Student: The target is a nitroreductase domain-containing protein from Sutterella.

Target sequence: MKNSDFLNILQSRRSQGPKMQKAPAPSEEVLEAAALAARAAPSHNPAFPVRFVVADSREKLADIFEAALGPDADQAMRERARSKALKGECAILVIGPKPSHDTPAWMDRENLMTAGGALTNFLNVLWAEGFAAKTVTSREITDPQGLFDPETERLLCFILCGTQAAPAEPRPASPSILSRW

Starting minibinder: VFYDPDDDGGGDGDDDVDDFYDASPPPEVIDILEEVARDDGDEEALANLRRIRDAPPEKIDRMLLAFFSRLPKEKRKKGARKWKERMRAERRQ

Modelled complex:
Amino acid sequence: MKNSDFLNILQSRRSQGPKMQKAPAPSEEVLEAAALAARAAPSHNPAFPVRFVVADSREKLADIFEAALGPDADQAMRERARSKALKGECAILVIGPKPSHDTPAWMDRENLMTAGGALTNFLNVLWAEGFAAKTVTSREITDPQGLFDPETERLLCFILCGTQAAPAEPRPASPSILSRW
Amino acid sequence: VFYDPDDDGGGDGDDDVDDFYDASPPPEVIDILEEVARDDGDEEALANLRRIRDAPPEKIDRMLLAFFSRLPKEKRKKGARKWKERMRAERRQ
């Protein structure tokens, strides 16, 4: 890859939500490439503190999000929660370790920094391959139904993605985040 | 939520209609929704939001979620626009 092409891809990336996402979903080859790029994020933890799970059943994901509301949620609350799981052409869960009472704060901090780098590398591959993607926050999951072990893991966020329906607007100029001391 | 308030890839805005709820603590969400209710002259919504603000702290999150989830989509869109304006104004400072 030429240096200028690589820099342009990284610097131009935008989030594009479900209205900009159309069929087809990313292929298995693209998803594996994104996971490989994510795995390259720097990690203090040799066990690599994040994994990516493609949700093959969007209805089961919707069930999980709805269950997190608890038994007293009304119909409108349930419909909103389910809707978040059903948008886009592909949903990818970003799962990381859950700190225990004895986990040093620095360890969780470094794990989350690695997860952020991995997520961004994943998103950059999707962007480079012509996909629209957006990260979405979810509520704390109380019954993950086998998606992860809630004693040791947590859902960090999820990705909704699909083939880019239209080019993103150029990123407006921003102040530099680099300075000297 | 990894929201980019300057990303308007379709110009439509529908994808981000709920982002302010997910990105903001309850008092800020309530402030935005009160603005919408005042603009619309919706005294019942203002009374409900006051009730939520004055609720015991452990109940606020659930009461606000129920209120927000029942809100018509058009009012949620107004909230999202007000939130975006606030975020852009804060950045320019």

Tutor: All structures and outcomes here are computed predictions, untested by experiment.

Student: Is predicted binding lower or higher after the binder replacements D14K and F68E?

Tutor: Lower. Binder Asp14 has no steady contact, but Phe68 rests against target Arg80. Losing that ring may hurt, though the mutant cannot be placed reliably and either replacement could be responsible.

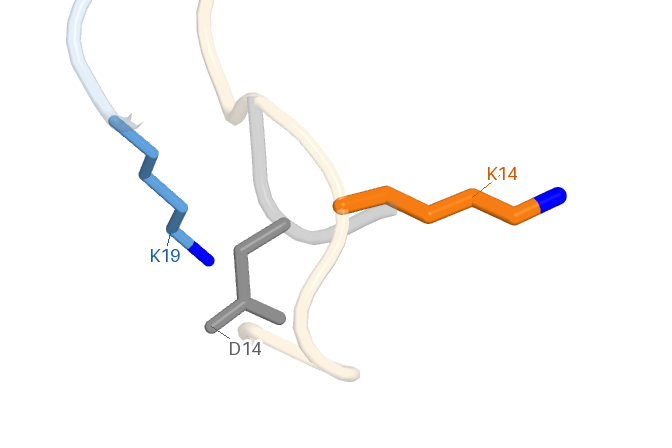
D14K near target Lys19, with the old side chain gray, the new one orange and target residues blue. Dashes in these pictures mark polar contacts in a single prediction; only those that persist from model to model count as bonds in the text.

Student: Does S69Q improve predicted binding?

Tutor: No, it is a regression. Binder Ser69, in helix 4, sits against target Ala76 and Met77. Glutamine may be too long for that spot, though its position is unresolved.

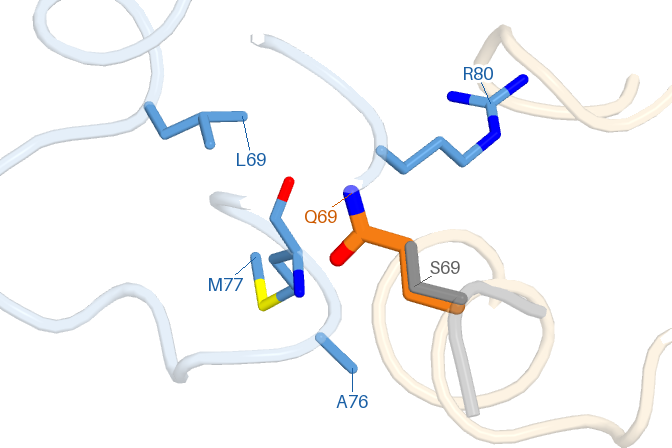
S69Q overlaid on the earlier pose, near target Ala76 and Met77.

Student: Is the D12S, Y21F mutant stronger or weaker than the working design?

Tutor: Weaker, by prediction. Binder Asp12 only grazes target Lys19, as Tyr21 does target Arg80. Such marginal contacts don't explain the decline.

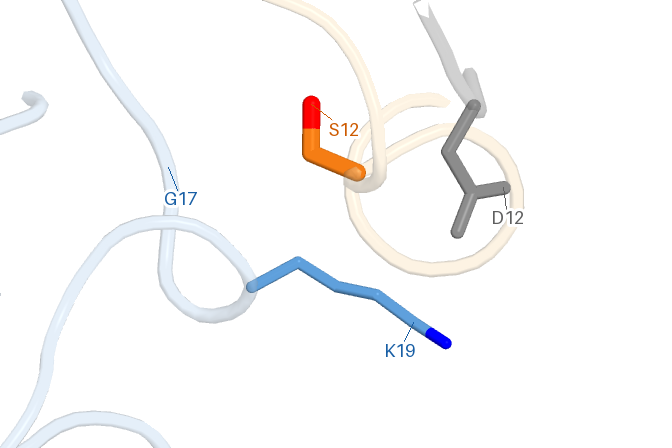
D12S overlaid on the earlier pose, near target Gly17 and Lys19.

Student: Should I expect D4Y with D14W to boost binding?

Tutor: No, expect a decline. Binder Asp4 just brushes target Arg171, and Asp14 has no regular partner. Trading acids for bulky rings may suit this basic surface poorly, but no dependable pose shows how.

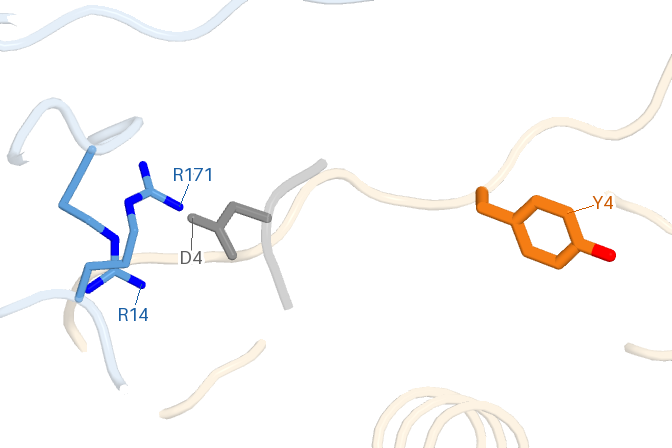
D4Y overlaid on the earlier pose, near target Arg14 and Arg171.

Student: Is modelled binding lower or higher after R62K and R70S?

Tutor: Lower. Binder Arg62 hydrogen-bonds to the backbone of target Leu69, and Arg70 forms a salt bridge with target Asp74. The shorter side chains may give up these links, though the mutant's placement is uncertain.

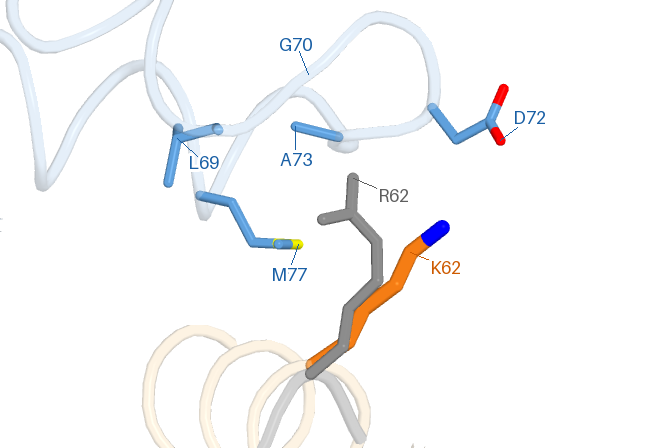
R62K overlaid on the earlier pose, near target Leu69, Asp72 and Met77.

Student: Is Y21F with S69A an improvement?

Tutor: No, a predicted regression, with no settled pose. Each replacement removes a hydroxyl, one near target Arg80, the other beside target Ala76 and Met77. Serine's small, polar side chain may matter, but this pair doesn't isolate it.

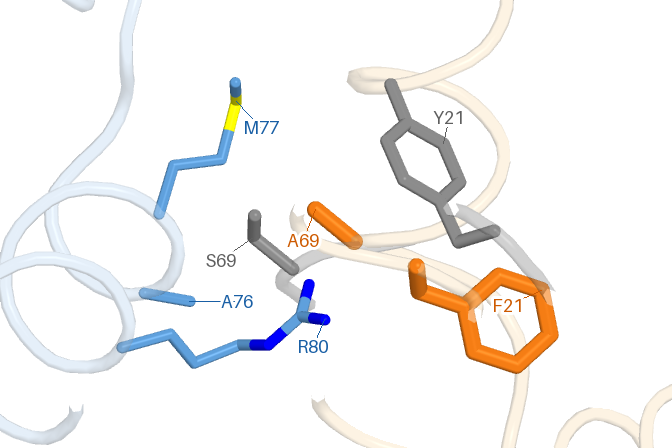
S69A and Y21F with target Ala76, Met77 and Arg80.

Student: Do G10L, D15V, D18Y and R70K make a stronger or weaker binder?

Tutor: A weaker one, as modelled. In binder helix 1, Asp15 lies along target Gly17, Pro18 and Lys19, hydrogen-bonding to that lysine's backbone, while Asp18 pairs with target Arg80. Valine and tyrosine lack the carboxylates these polar links use, a plausible cost, though the new contacts are unknown.

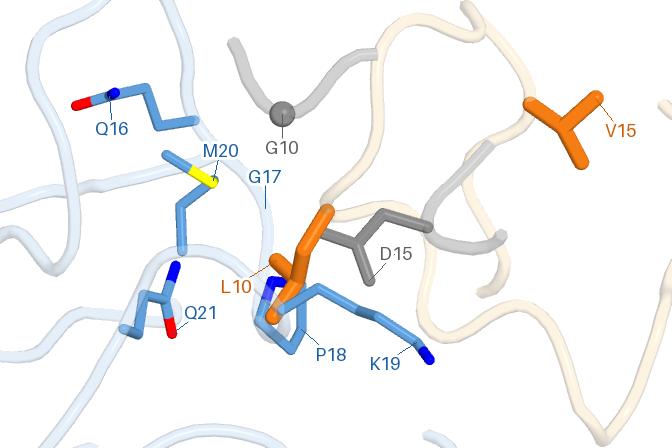
D15V and G10L overlaid on the earlier pose, near target Gly17, Pro18, Lys19 and Met20.

Student: Should I expect a boost from D15N, D16E, S69K and R70Y?

Tutor: No, expect weaker binding. Binder position 15 loses its charge beside target Lys19, position 69 grows beside target Met77, and Tyr70 cannot form a salt bridge with target Asp74. Without a trustworthy pose, no replacement can be singled out.

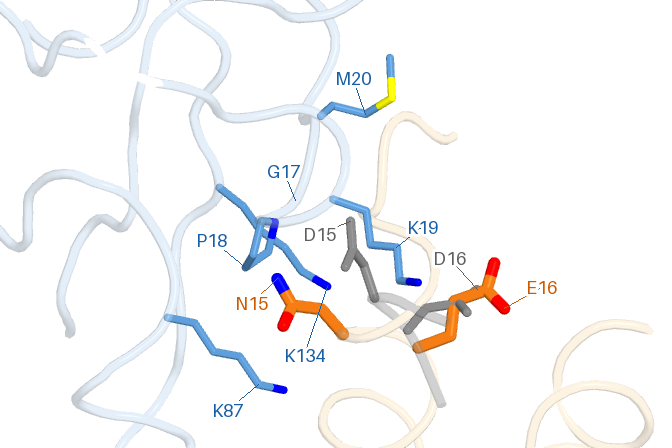
D15N and D16E overlaid on the earlier pose, near target Lys19 and Lys134.

Student: Is binding lower or higher after Y21P and R70K?

Tutor: Predicted lower, so the start remains the working design. Proline may disturb binder helix 1, and lysine may pair with target Asp74 less well than arginine. Both are inferences, since the mutant has no clear placement.

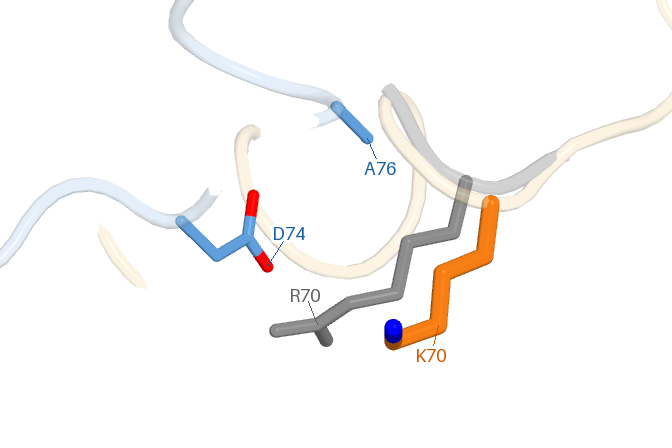
R70K overlaid on the earlier pose, near target Asp74 and Ala76.

Student: Do R62H and L65D improve binding?

Tutor: Yes, an improvement is predicted, and both enter the working design. Binder Asp65 keeps leucine's contact with target Met77 and adds salt bridges to target Arg80 and Arg139. Binder His62 trades the backbone hydrogen bond for packing against target Asp72 and Met77. Elsewhere, binder Tyr21 settles against target Arg80, while binder Asp18 loses its packing there and gains a bridge to target Lys87. An acid between arginines is an appealing explanation, but the histidine may contribute too.

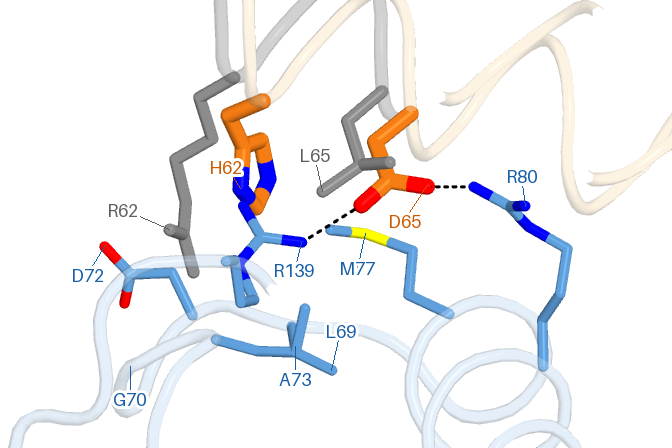
L65D and R62H with target Asp72, Met77, Arg80 and Arg139.

Student: Is the D8E, G10V, G11M, D65E mutant stronger or weaker than that?

Tutor: Far weaker in the prediction, with no reliable pose. Glutamate keeps binder Asp65's charge, but its extra length may spoil the fit to target Arg80 and Arg139. Replacing the glycines may also restrict the binder loop near target Lys19. These effects can't be separated.

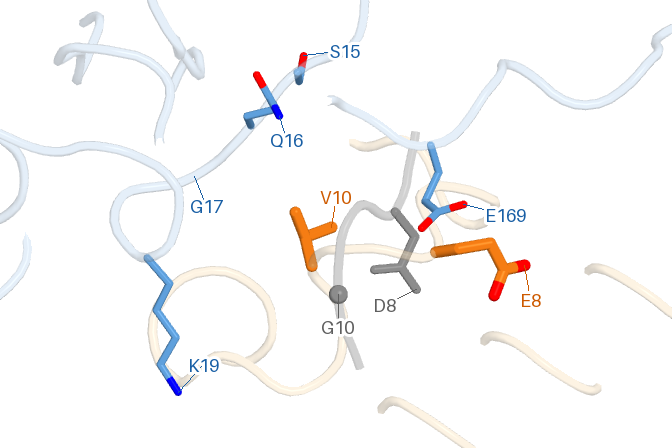
D8E and G10V with target Ser15, Gln16, Lys19 and Glu169.

Student: Should I expect P5G, Y21F, P27Q and M63L to boost binding?

Tutor: Yes, a boost is predicted, and all are carried forward. Binder Phe21 leans on target Arg80 as tyrosine does, and the other positions have no steady contact before or after. Binder Phe2 picks up target Cys157, but the contacts don't clearly explain the gain. Y21F also appears in losing mutants, so it can't take the credit alone.

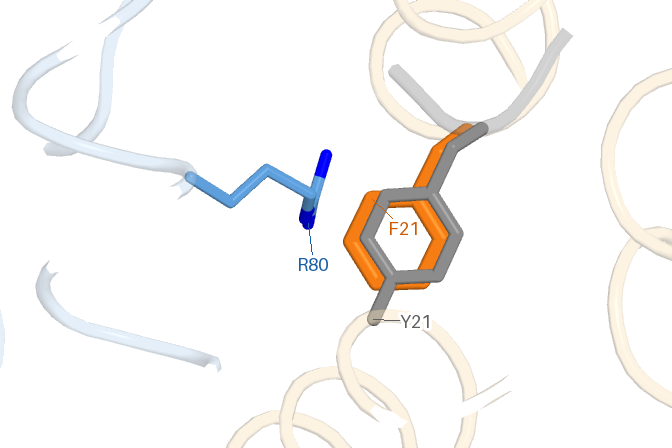
Y21F with target Arg80.

Student: Is computed binding lower or higher after R91E?

Tutor: Neither; it is essentially the same, so binder Arg91 stays. Neither side chain at this helix 5 position engages the target, which probably explains why reversing the charge matters little.

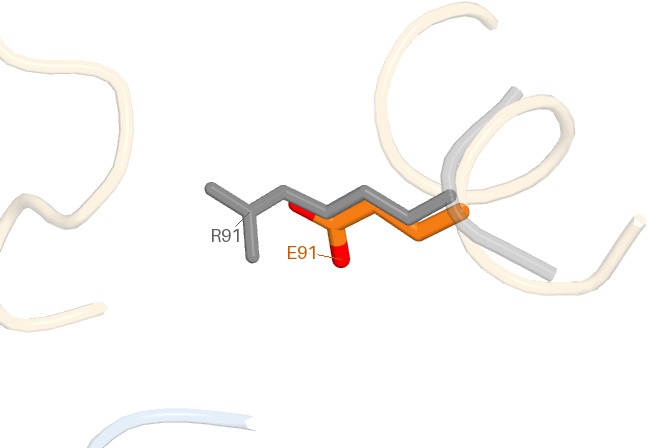
R91E with the old binder overlaid on the new pose and no target residue close enough to draw.

Student: Does D61E with R70N represent an improvement?

Tutor: Yes, a predicted one, and both are kept. Binder Glu61 just reaches target Arg139, whereas aspartate has no steady contact. Binder Asn70 exchanges the salt bridge to target Asp74 for a hydrogen bond. A positive charge there thus seems dispensable, though either replacement could drive the gain.

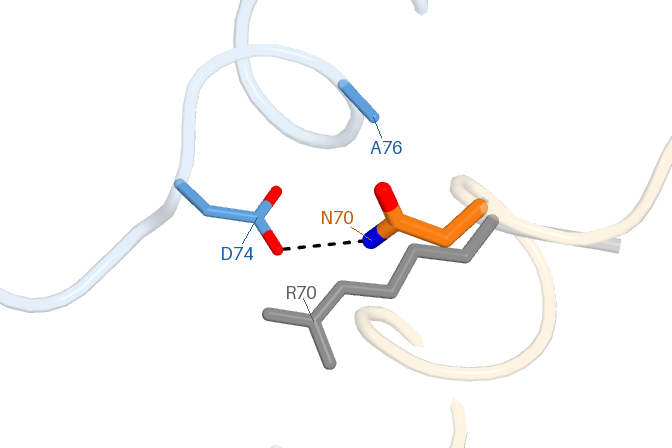
R70N with target Asp74 and Ala76.

Student: Is the D12I mutant stronger or weaker than the working design?

Tutor: Stronger, as computed, and it is kept. By now binder Asp12 forms a salt bridge with target Lys19, whereas isoleucine makes no lasting contact. In the mutant, binder Asp15 and Asp16 pair with that lysine instead, and Asp15 gains a bridge to target Lys134 as binder Asp7 loses its own. Removing a competing loop acid may free the lysine for helix 1.

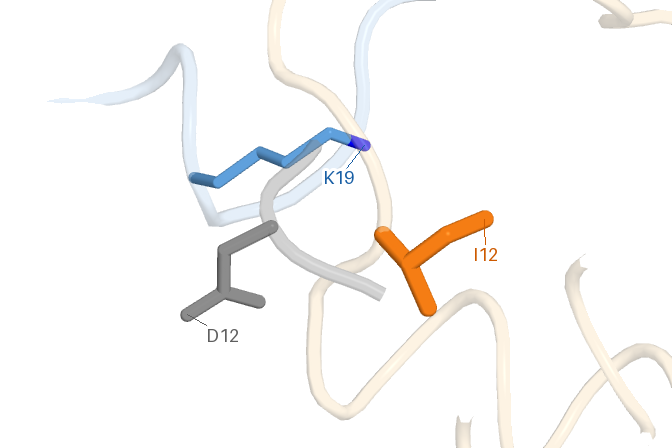
D12I with target Lys19.

Student: Which design is best overall?

Tutor: That one, carrying P5G, D12I, Y21F, P27Q, D61E, R62H, M63L, L65D and R70N. It is predicted to bind far better than the start, with a confidently modelled interface.

Final sequence: VFYDGDDDGGGIGDDDVDDFFDASPPQEVIDILEEVARDDGDEEALANLRRIRDAPPEKIEHLLDAFFSNLPKEKRKKGARKWKERMRAERRQ

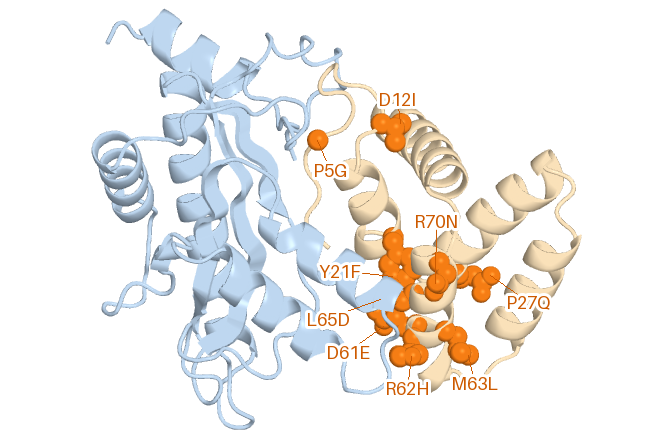
The final complex, with the target pale blue, the binder pale orange and side chains that differ from the start as orange spheres.

Student: What does this target want from a binder?

Tutor: The predictions favor well-placed acids facing its lysines and arginines. In binder helix 1, Asp15, Asp16, Asp18, Asp19 and Asp22 collectively meet target Lys19, Arg80, Lys84, Lys87 and Lys134. In the binder's loop, Asp4 and Asp8 pair with target Arg13 and Lys19. In helix 4, binder Asp65 bridges target Arg80 and Arg139.

They also favor close packing around those charges. Binder Phe21 and Phe68 lie against target Arg80, and binder Phe2 against target Leu119 and Thr135. Binder His62 and the small Ala66 and Ser69 gather around target Met77, while neutral, polar Asn70 suffices for target Asp74.

The predictions disfavor glutamine at binder position 69. Less certainly, because these replacements come in groups, they discourage removing the binder's acids at 15 and 18, losing Phe68, lengthening Asp65, enlarging Gly10 and Gly11, or putting proline in helix 1.